Recognition of a DUF4304 protein surface by a helical minibinder

A phenylalanine on a β-strand, surrounded by other aromatic and aliphatic side chains, marked the site studied here on a DUF4304 domain-containing protein from Paenibacillus. Its partner was an 87-residue minibinder. All complexes were modeled, and every binding outcome is a prediction drawn from them rather than a measurement.

Target sequence: MRTSEFRKLIKKHLAPTLNEFGFIGTDHHFVKDTKNHVINAIVIQADKNGGSCVVDLGVHLDFLPNTIKEYIPSSKLTVYDCEFRTRLVNELKWFQKNVLRNKEREIWFRYGHTEEESKTVIQEMKDMILSQGTSYFSQFN

Starting binder: MSEEEKEKLEELIEEAIELIENIKEPTKEELKKLVKVYMALVDILEEIAEEEEEEDEELEEEAEKVAKMLFDKIKAAFHSVMRKEKQ

Structure prediction before any mutation:
């Protein structure tokens, strides 16, 4: 399945749930302003060749400049602009869990070739965002 | 790891430890400083991890421990600063 086709399924089957939890976004980039000086970000990073993706989470403190640019409106903020970044992974050493690292391990969501396979993978992504993702974001509650 | 990266990493470790030890009742400006040092430390560790050259495992392990100490300090400092602003 191509990345563009998978993003349509994200828009249909994942985005409504994230929107209910206060995230603004449609298919691969979601942002939530908690109104407590903390902005939460989610990026679904697709493989260049399609067929798989990773889910990255970020936390930005709104009184800081971002990591790359002095000013980014919340609507354009991505995980890679955030001070604190992680990837949804199995339980690992603290550093691997709380700092982005690609080298030692991967959790790629392989969404396959069919809509049925991809919908199953989207449900797995949703479950991990609502469990591990909620735990990560709650560190700044 | 190049000598320049090693020196930078050692400088960041020293700065981080000094901040952790000396900041007791953090101000918002002190929180910003903690986060800047944390980001610099994490960024250089990520660059080193992407390299295929010889690594100094002991220095990297020390840096990772210090990054964890900074992260824990930052979380505590954030909650302290936000709590004071609500008063």
């Amino acid at each position: 399945m191509r990345t563009s086709e998978f993003r349509k399924l994200i828009k249909k089957h994942l985005a409504p749930t994230l929107n209910e939890f206060g995230f603004i976004g449609t298919d691969h980039h979601f942002v939530k302003d908690t109104k407590n000086h903390v902005i939460n970000a989610i990026v679904i990073q697709a493989d260049k060749n399609g067929g798989s993706c990773v889910v990255d989470l970020g936390v930005h403190l709104d009184f800081l400049p971002n990591t790359i640019k002095e000013y980014i409106p919340s609507s354009k903020l991505t995980v890679y602009d955030c001070e604190f970044r992680t990837r949804l992974v199995n339980e690992l050493k603290w550093f691997q869990k709380n700092v982005l690292r690609n080298k030692e391990r991967e959790i790629w969501f392989r969404y396959g070739h069919t809509e049925e396979e991809s919908k199953t993978v989207i449900q797995e992504m949703k479950d991990m965002i609502l469990s591990q993702g909620t735990s990560y974001f709650s560190q700044f509650n | 790891m190049s000598e320049e990266e090693k020196e930078k990493l050692e400088e960041l470790i020293e700065e981080a430890i000094e901040l952790i030890e000396n900041i007791k009742e953090p101000t918002k400006e002190e929180l910003k400083k903690l986060v800047k040092v944390y980001m610099a430390l994490v960024d250089i560790l990520e660059e080193i991890a992407e390299e295929e050259e010889e690594e100094d495992e002991e220095l990297e392990e020390e840096a990772e421990k210090v990054a964890k100490m900074l992260f824990d300090k930052i979380k505590a400092a954030f909650h302290s600063v936000m709590r004071k602003e609500k008063q």

That phenylalanine, target F84, initially met binder V35 and Y38 from helix 2, and F71 and I74 from helix 3. Binder F78 lay against target V38, L61 and F140, while binder D43 and E46 formed salt bridges with target R85. Each round of substitutions was compared with the best design so far, called the template.

In round 1, K32→E in helix 2 left predicted binding about the same. The glutamate kept the lysine's contact with target L64 and added P65. Both side chains have a nonpolar stem, which may have mattered more here than the charge at the tip.

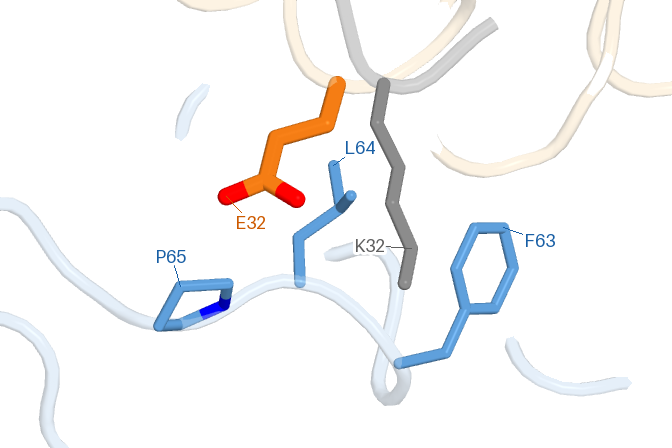
K32→E beside target F63, L64 and P65, with the old side chain gray, the new one orange and target residues blue. Throughout, dashed lines are the polar contacts of just the one model drawn; the discussion ignores those that don't recur across predictions.

Round 2 made F78→M in helix 3, and the design ranked lower. Methionine retained target L61 but gave up V38 and F140, and binder K75 and H79 also lost their packing against F140. A flexible chain apparently could not cover this hydrophobic patch as the broad ring had.

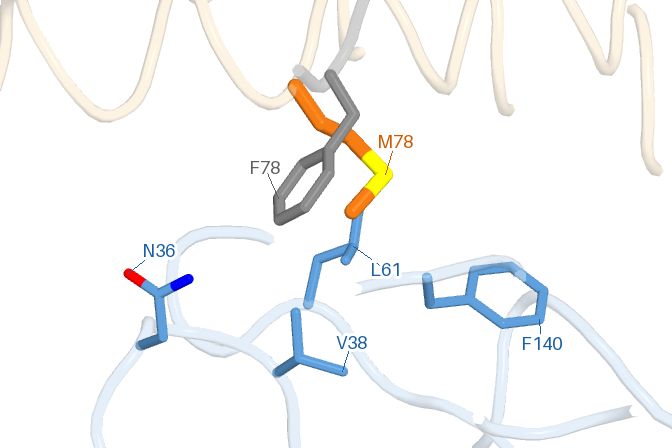
F78→M with target N36, V38, L61 and F140.

Y38→F, in round 3, had no clear predicted effect. Either ring rested against target F84 from helix 2, suggesting that the tyrosine hydroxyl contributed little.

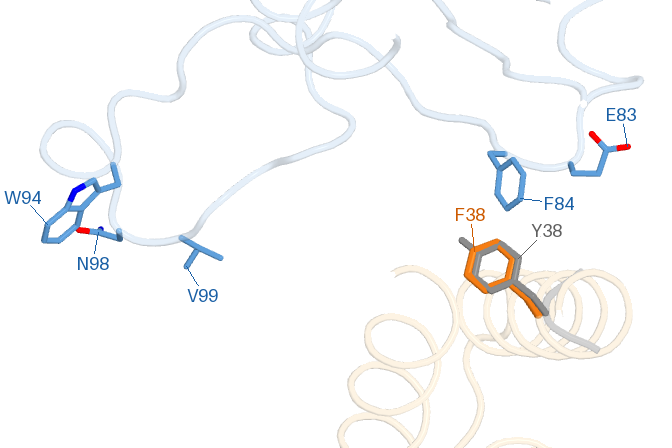
Y38→F with target E83, F84, W94, N98 and V99.

With D43→E in round 4, the ranking held steady. The longer acid on helix 2 lost the salt bridge to target R85 and found no lasting partner, so that ion pair seemed dispensable.

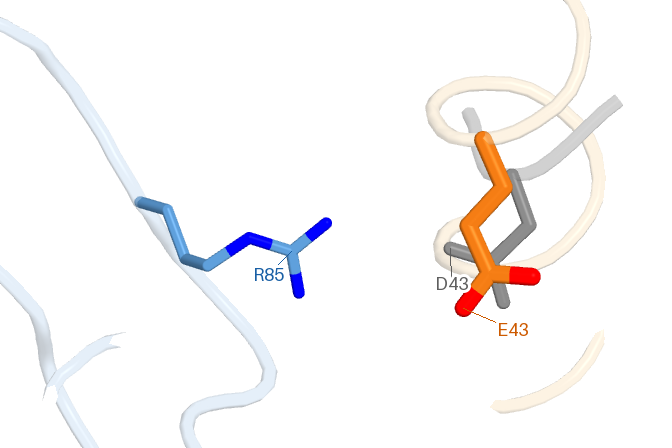
D43→E with target R85.

Round 5, K73→A, was computed to be neutral. Neither residue at this helix 3 position made sustained contact with the target. The starting design was still the template.

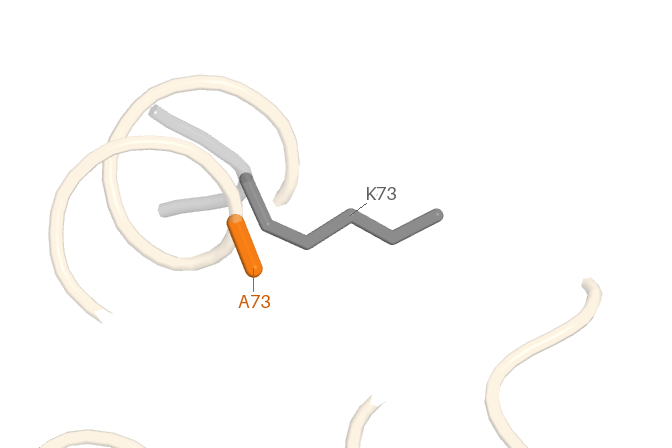
K73→A, with no target residue near enough to draw.

Round 6 combined K32→A, L45→N and A49→M in helix 2, and predicted binding was stronger. A32 touched target P65 in place of L64. Positions 45 and 49, previously without stable contacts, now reached target F95 and Q96, respectively, and binder A67 met target W94. Binder E46 lost its salt bridge to R85, and M82 its contact with target H37. Extending the interface onto the helix bearing W94 and F95 plausibly outweighed these losses, though no single substitution could be credited. All three entered the template.

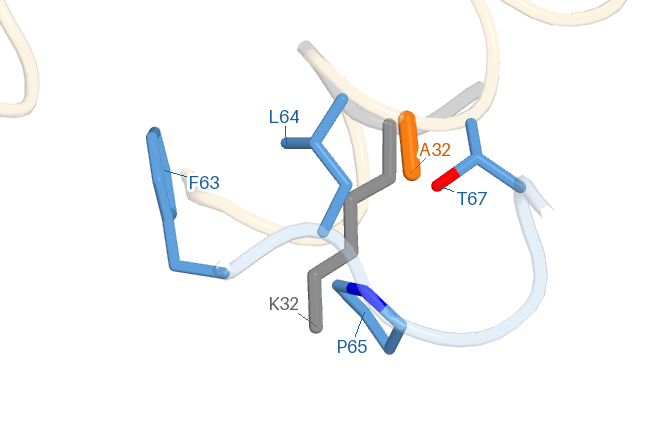
K32→A with target F63, L64, P65 and T67.

In round 7, M82→T in helix 3 was predicted to weaken binding. Threonine still touched target F63, and binder F78 and E85 gained contacts with target H37. However, binder N45 and A67 parted from target F95 and W94, and binder H79 lost its hydrogen bond to the Q139 backbone. The short, branched side chain may have changed how the helix was seated.

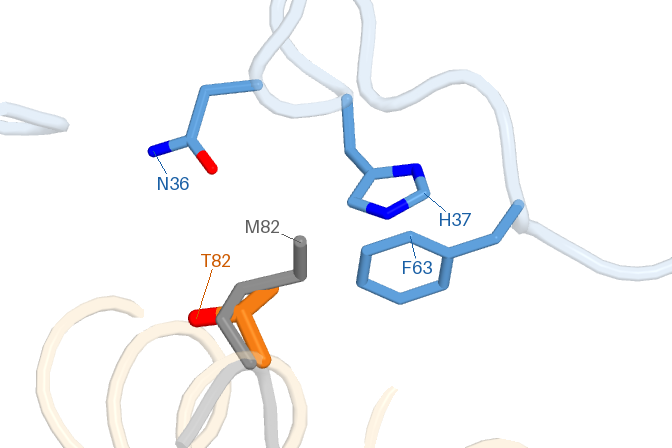
M82→T with target N36, H37 and F63.

Round 8 brought Y38→Q, E50→D and E64→L, and the predicted effect was strongly negative. The binder shifted on the target. Q38 abandoned target F84 and only grazed V99, while the leucine at 64, in helix 3, exchanged the glutamate's contact with target F95 for glancing ones with N98 and L100. D50 formed a salt bridge with target K103, where E50 had merely brushed R101. Losing contact with the two aromatic residues was a likely cost, but the substitutions could not be judged separately.

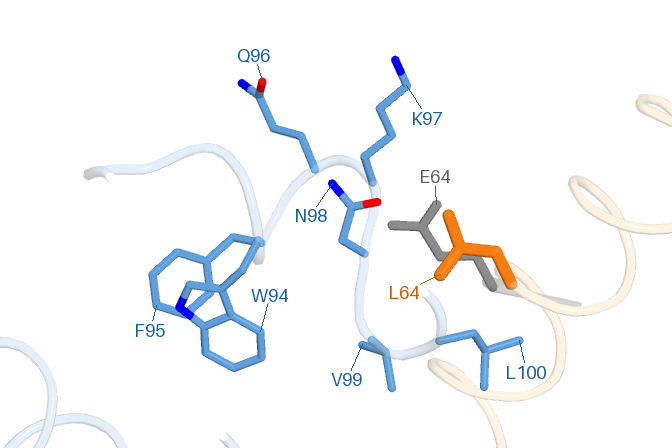
E64→L with the target stretch from W94 to L100.

F78→Q, in round 9, ranked far lower. Glutamine kept target L61 and hydrogen-bonded to the F140 backbone, but lost the ring's packing against V38, F63 and F140. Together with the methionine result, this suggested that the patch needed a large, flat, nonpolar partner, for which a hydrogen bond was poor compensation.

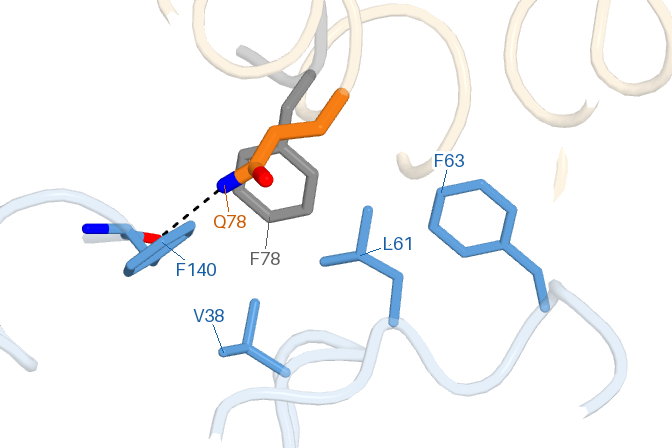
F78→Q with target V38, L61, F63 and F140.

Round 10 introduced I74→Y in helix 3, which was computed to be unfavorable. Tyrosine added target L61 to the existing F84 contact, but the binder moved, and its V35, N45 and E46 lost target L64, F95 and V99, respectively. The ring was probably too bulky for a space that suited isoleucine.

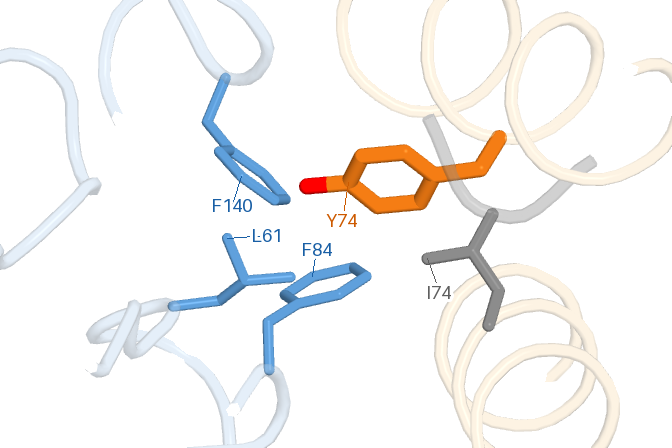
I74→Y with target L61, F84 and F140.

For K75→I in round 11, the predicted effect was positive. Isoleucine on helix 3 preserved the contacts with target Q139 and F140 while giving up the lysine's hydrogen bond to Q139. Elsewhere, binder K28 gained target P65 and binder F71 lost W94. A compact hydrophobic group may have suited the F140 ring better than a flexible, charged one. I75 was carried forward.

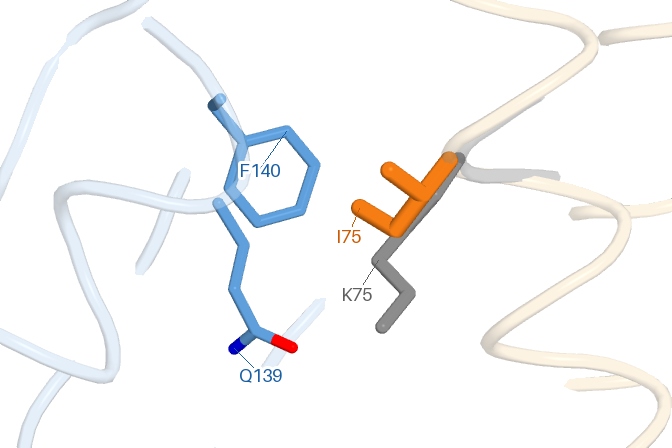
K75→I with target Q139 and F140.

Round 12 placed E55→P in a binder loop, and the design ranked higher. Glutamate had only skimmed target R101, and proline had no persistent contact, so direct interactions did not explain the gain. Binder M49 now reached target V99, E64 hydrogen-bonded to the F95 backbone, and F71 regained W94. Proline may have stiffened the loop and helped position the flanking helices. This design became the template.

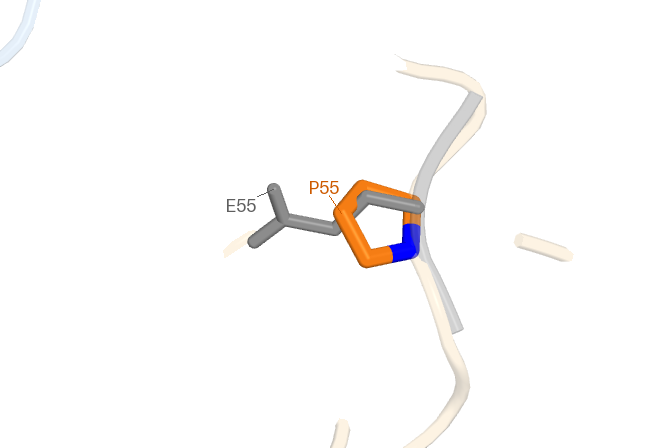
E55→P, with the old binder laid onto the new pose and no target residue near enough to draw.

E46→Y, in round 13, made little difference to predicted binding. The ring on helix 2 kept target V99 and added R101, and binder Y38 gained a hydrogen bond to target N98. These extra contacts brought no evident advantage, and E46 stayed.

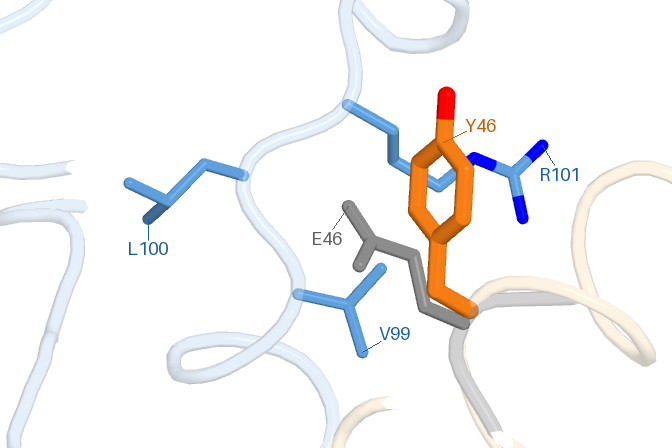
E46→Y with target V99, L100 and R101.

After L41→K, E50→D and E64→K in round 14, predicted binding was much weaker. None of the new side chains held a contact. Gone were the light touch of L41 on target F95, the packing and salt bridge of E50 with target R101, and the packing and backbone hydrogen bond of E64 with F95. Binder D43, N45 and E46 also lost partners. Added positive charge may have been unwelcome near this lysine- and arginine-rich stretch of the target. As in round 8, positions 50 and 64 had both changed, leaving the cause unresolved.

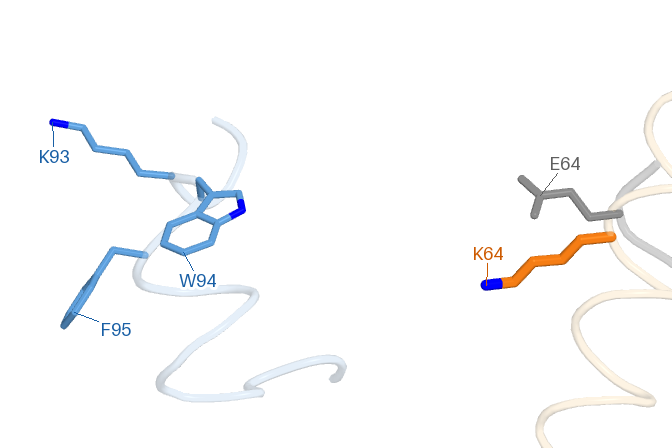
E64→K with target K93, W94 and F95.

Round 15 joined A67→P, K68→I and F71→W in helix 3, and ranked about level with the template. All three positions left target W94. P67 also left F95 and met L100, while I68 met V99. W71 retained target F84, Q139 and F140, added V99 and Y136, and hydrogen-bonded to Q139. One set of largely nonpolar contacts seemed to have been traded for a comparable one, and the template was kept.

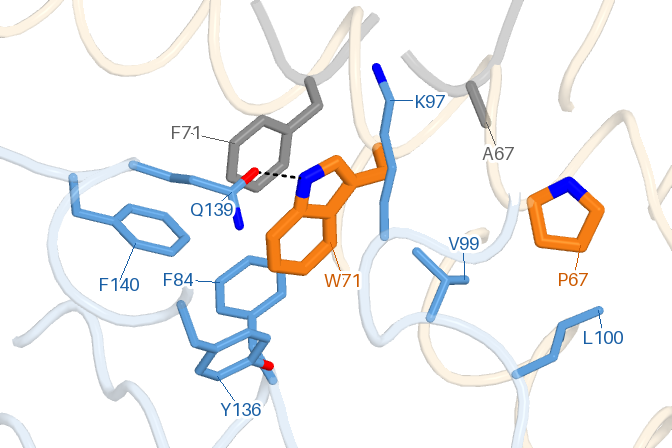
F71→W and A67→P with target F84, K97, V99, L100, Y136, Q139 and F140.

In round 16, E50→N at the end of helix 2 left the prediction essentially unchanged. Hydrogen bonds with target N102 and K103, both involving backbone atoms, replaced the packing and salt bridge with R101. A negative charge here appeared unnecessary when other polar contacts were available.

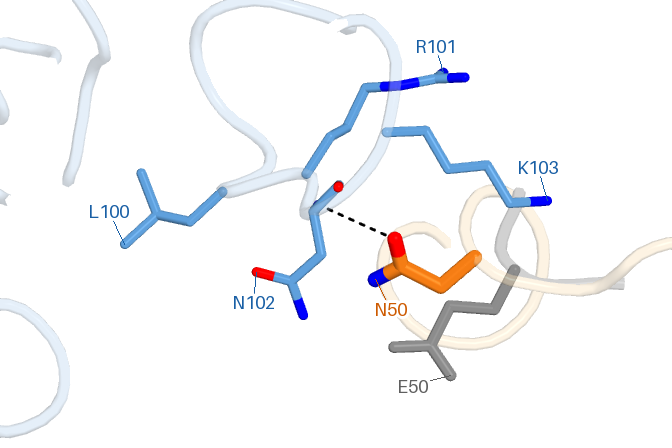
E50→N with target L100, R101, N102 and K103.

Round 17 made Y38→L, which was computed to be highly unfavorable. Leucine still touched target F84 but no longer reached W94, and binder L31, A32 and E46 lost target L64, P65 and V99, respectively. Since phenylalanine had been tolerated on an earlier template, and glutamine belonged to a much lower-ranked design, the position appeared to need an aromatic ring.

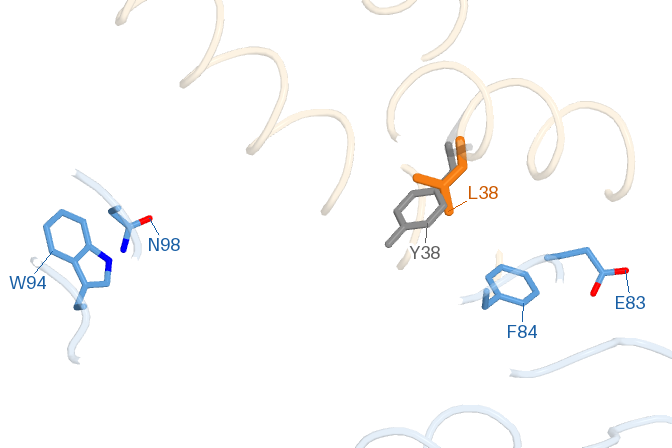
Y38→L with target E83, F84, W94 and N98.

The best design was the template from round 12, carrying K32→A, L45→N, A49→M, E55→P and K75→I. It ranked far higher than the start, and its interface was modeled with confidence.

Final binder: MSEEEKEKLEELIEEAIELIENIKEPTKEELAKLVKVYMALVDINEEIMEEEEEPDEELEEEAEKVAKMLFDKIIAAFHSVMRKEKQ

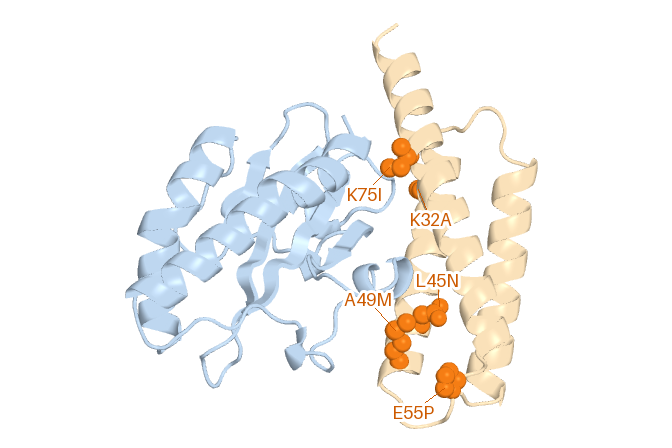
The final complex, with the target pale blue, the binder pale orange and side chains that differ from the start as orange spheres.

Overall, the predictions favored a hydrophobic core built around two binder rings: tyrosine or phenylalanine at 38 against target F84, close to W94, and phenylalanine at 78 against target V38, L61, F63 and F140. Around these, they preferred isoleucine at 74 and 75 and methionine at 82, with an aromatic residue retained at 71. Reaching the target's W94 to V99 segment, as binder N45, M49 and E64 did, accompanied higher rankings, as did proline in the loop at 55. The salt bridges from binder positions 43 and 50 looked individually expendable, and positions 32, 46 and 73 tolerated change. The predictions argued against nonaromatic residues at 38 or 78, a bulky ring at 74 and threonine at 82, and, with less certainty about the cause, against replacing E64 alongside an aspartate at 50.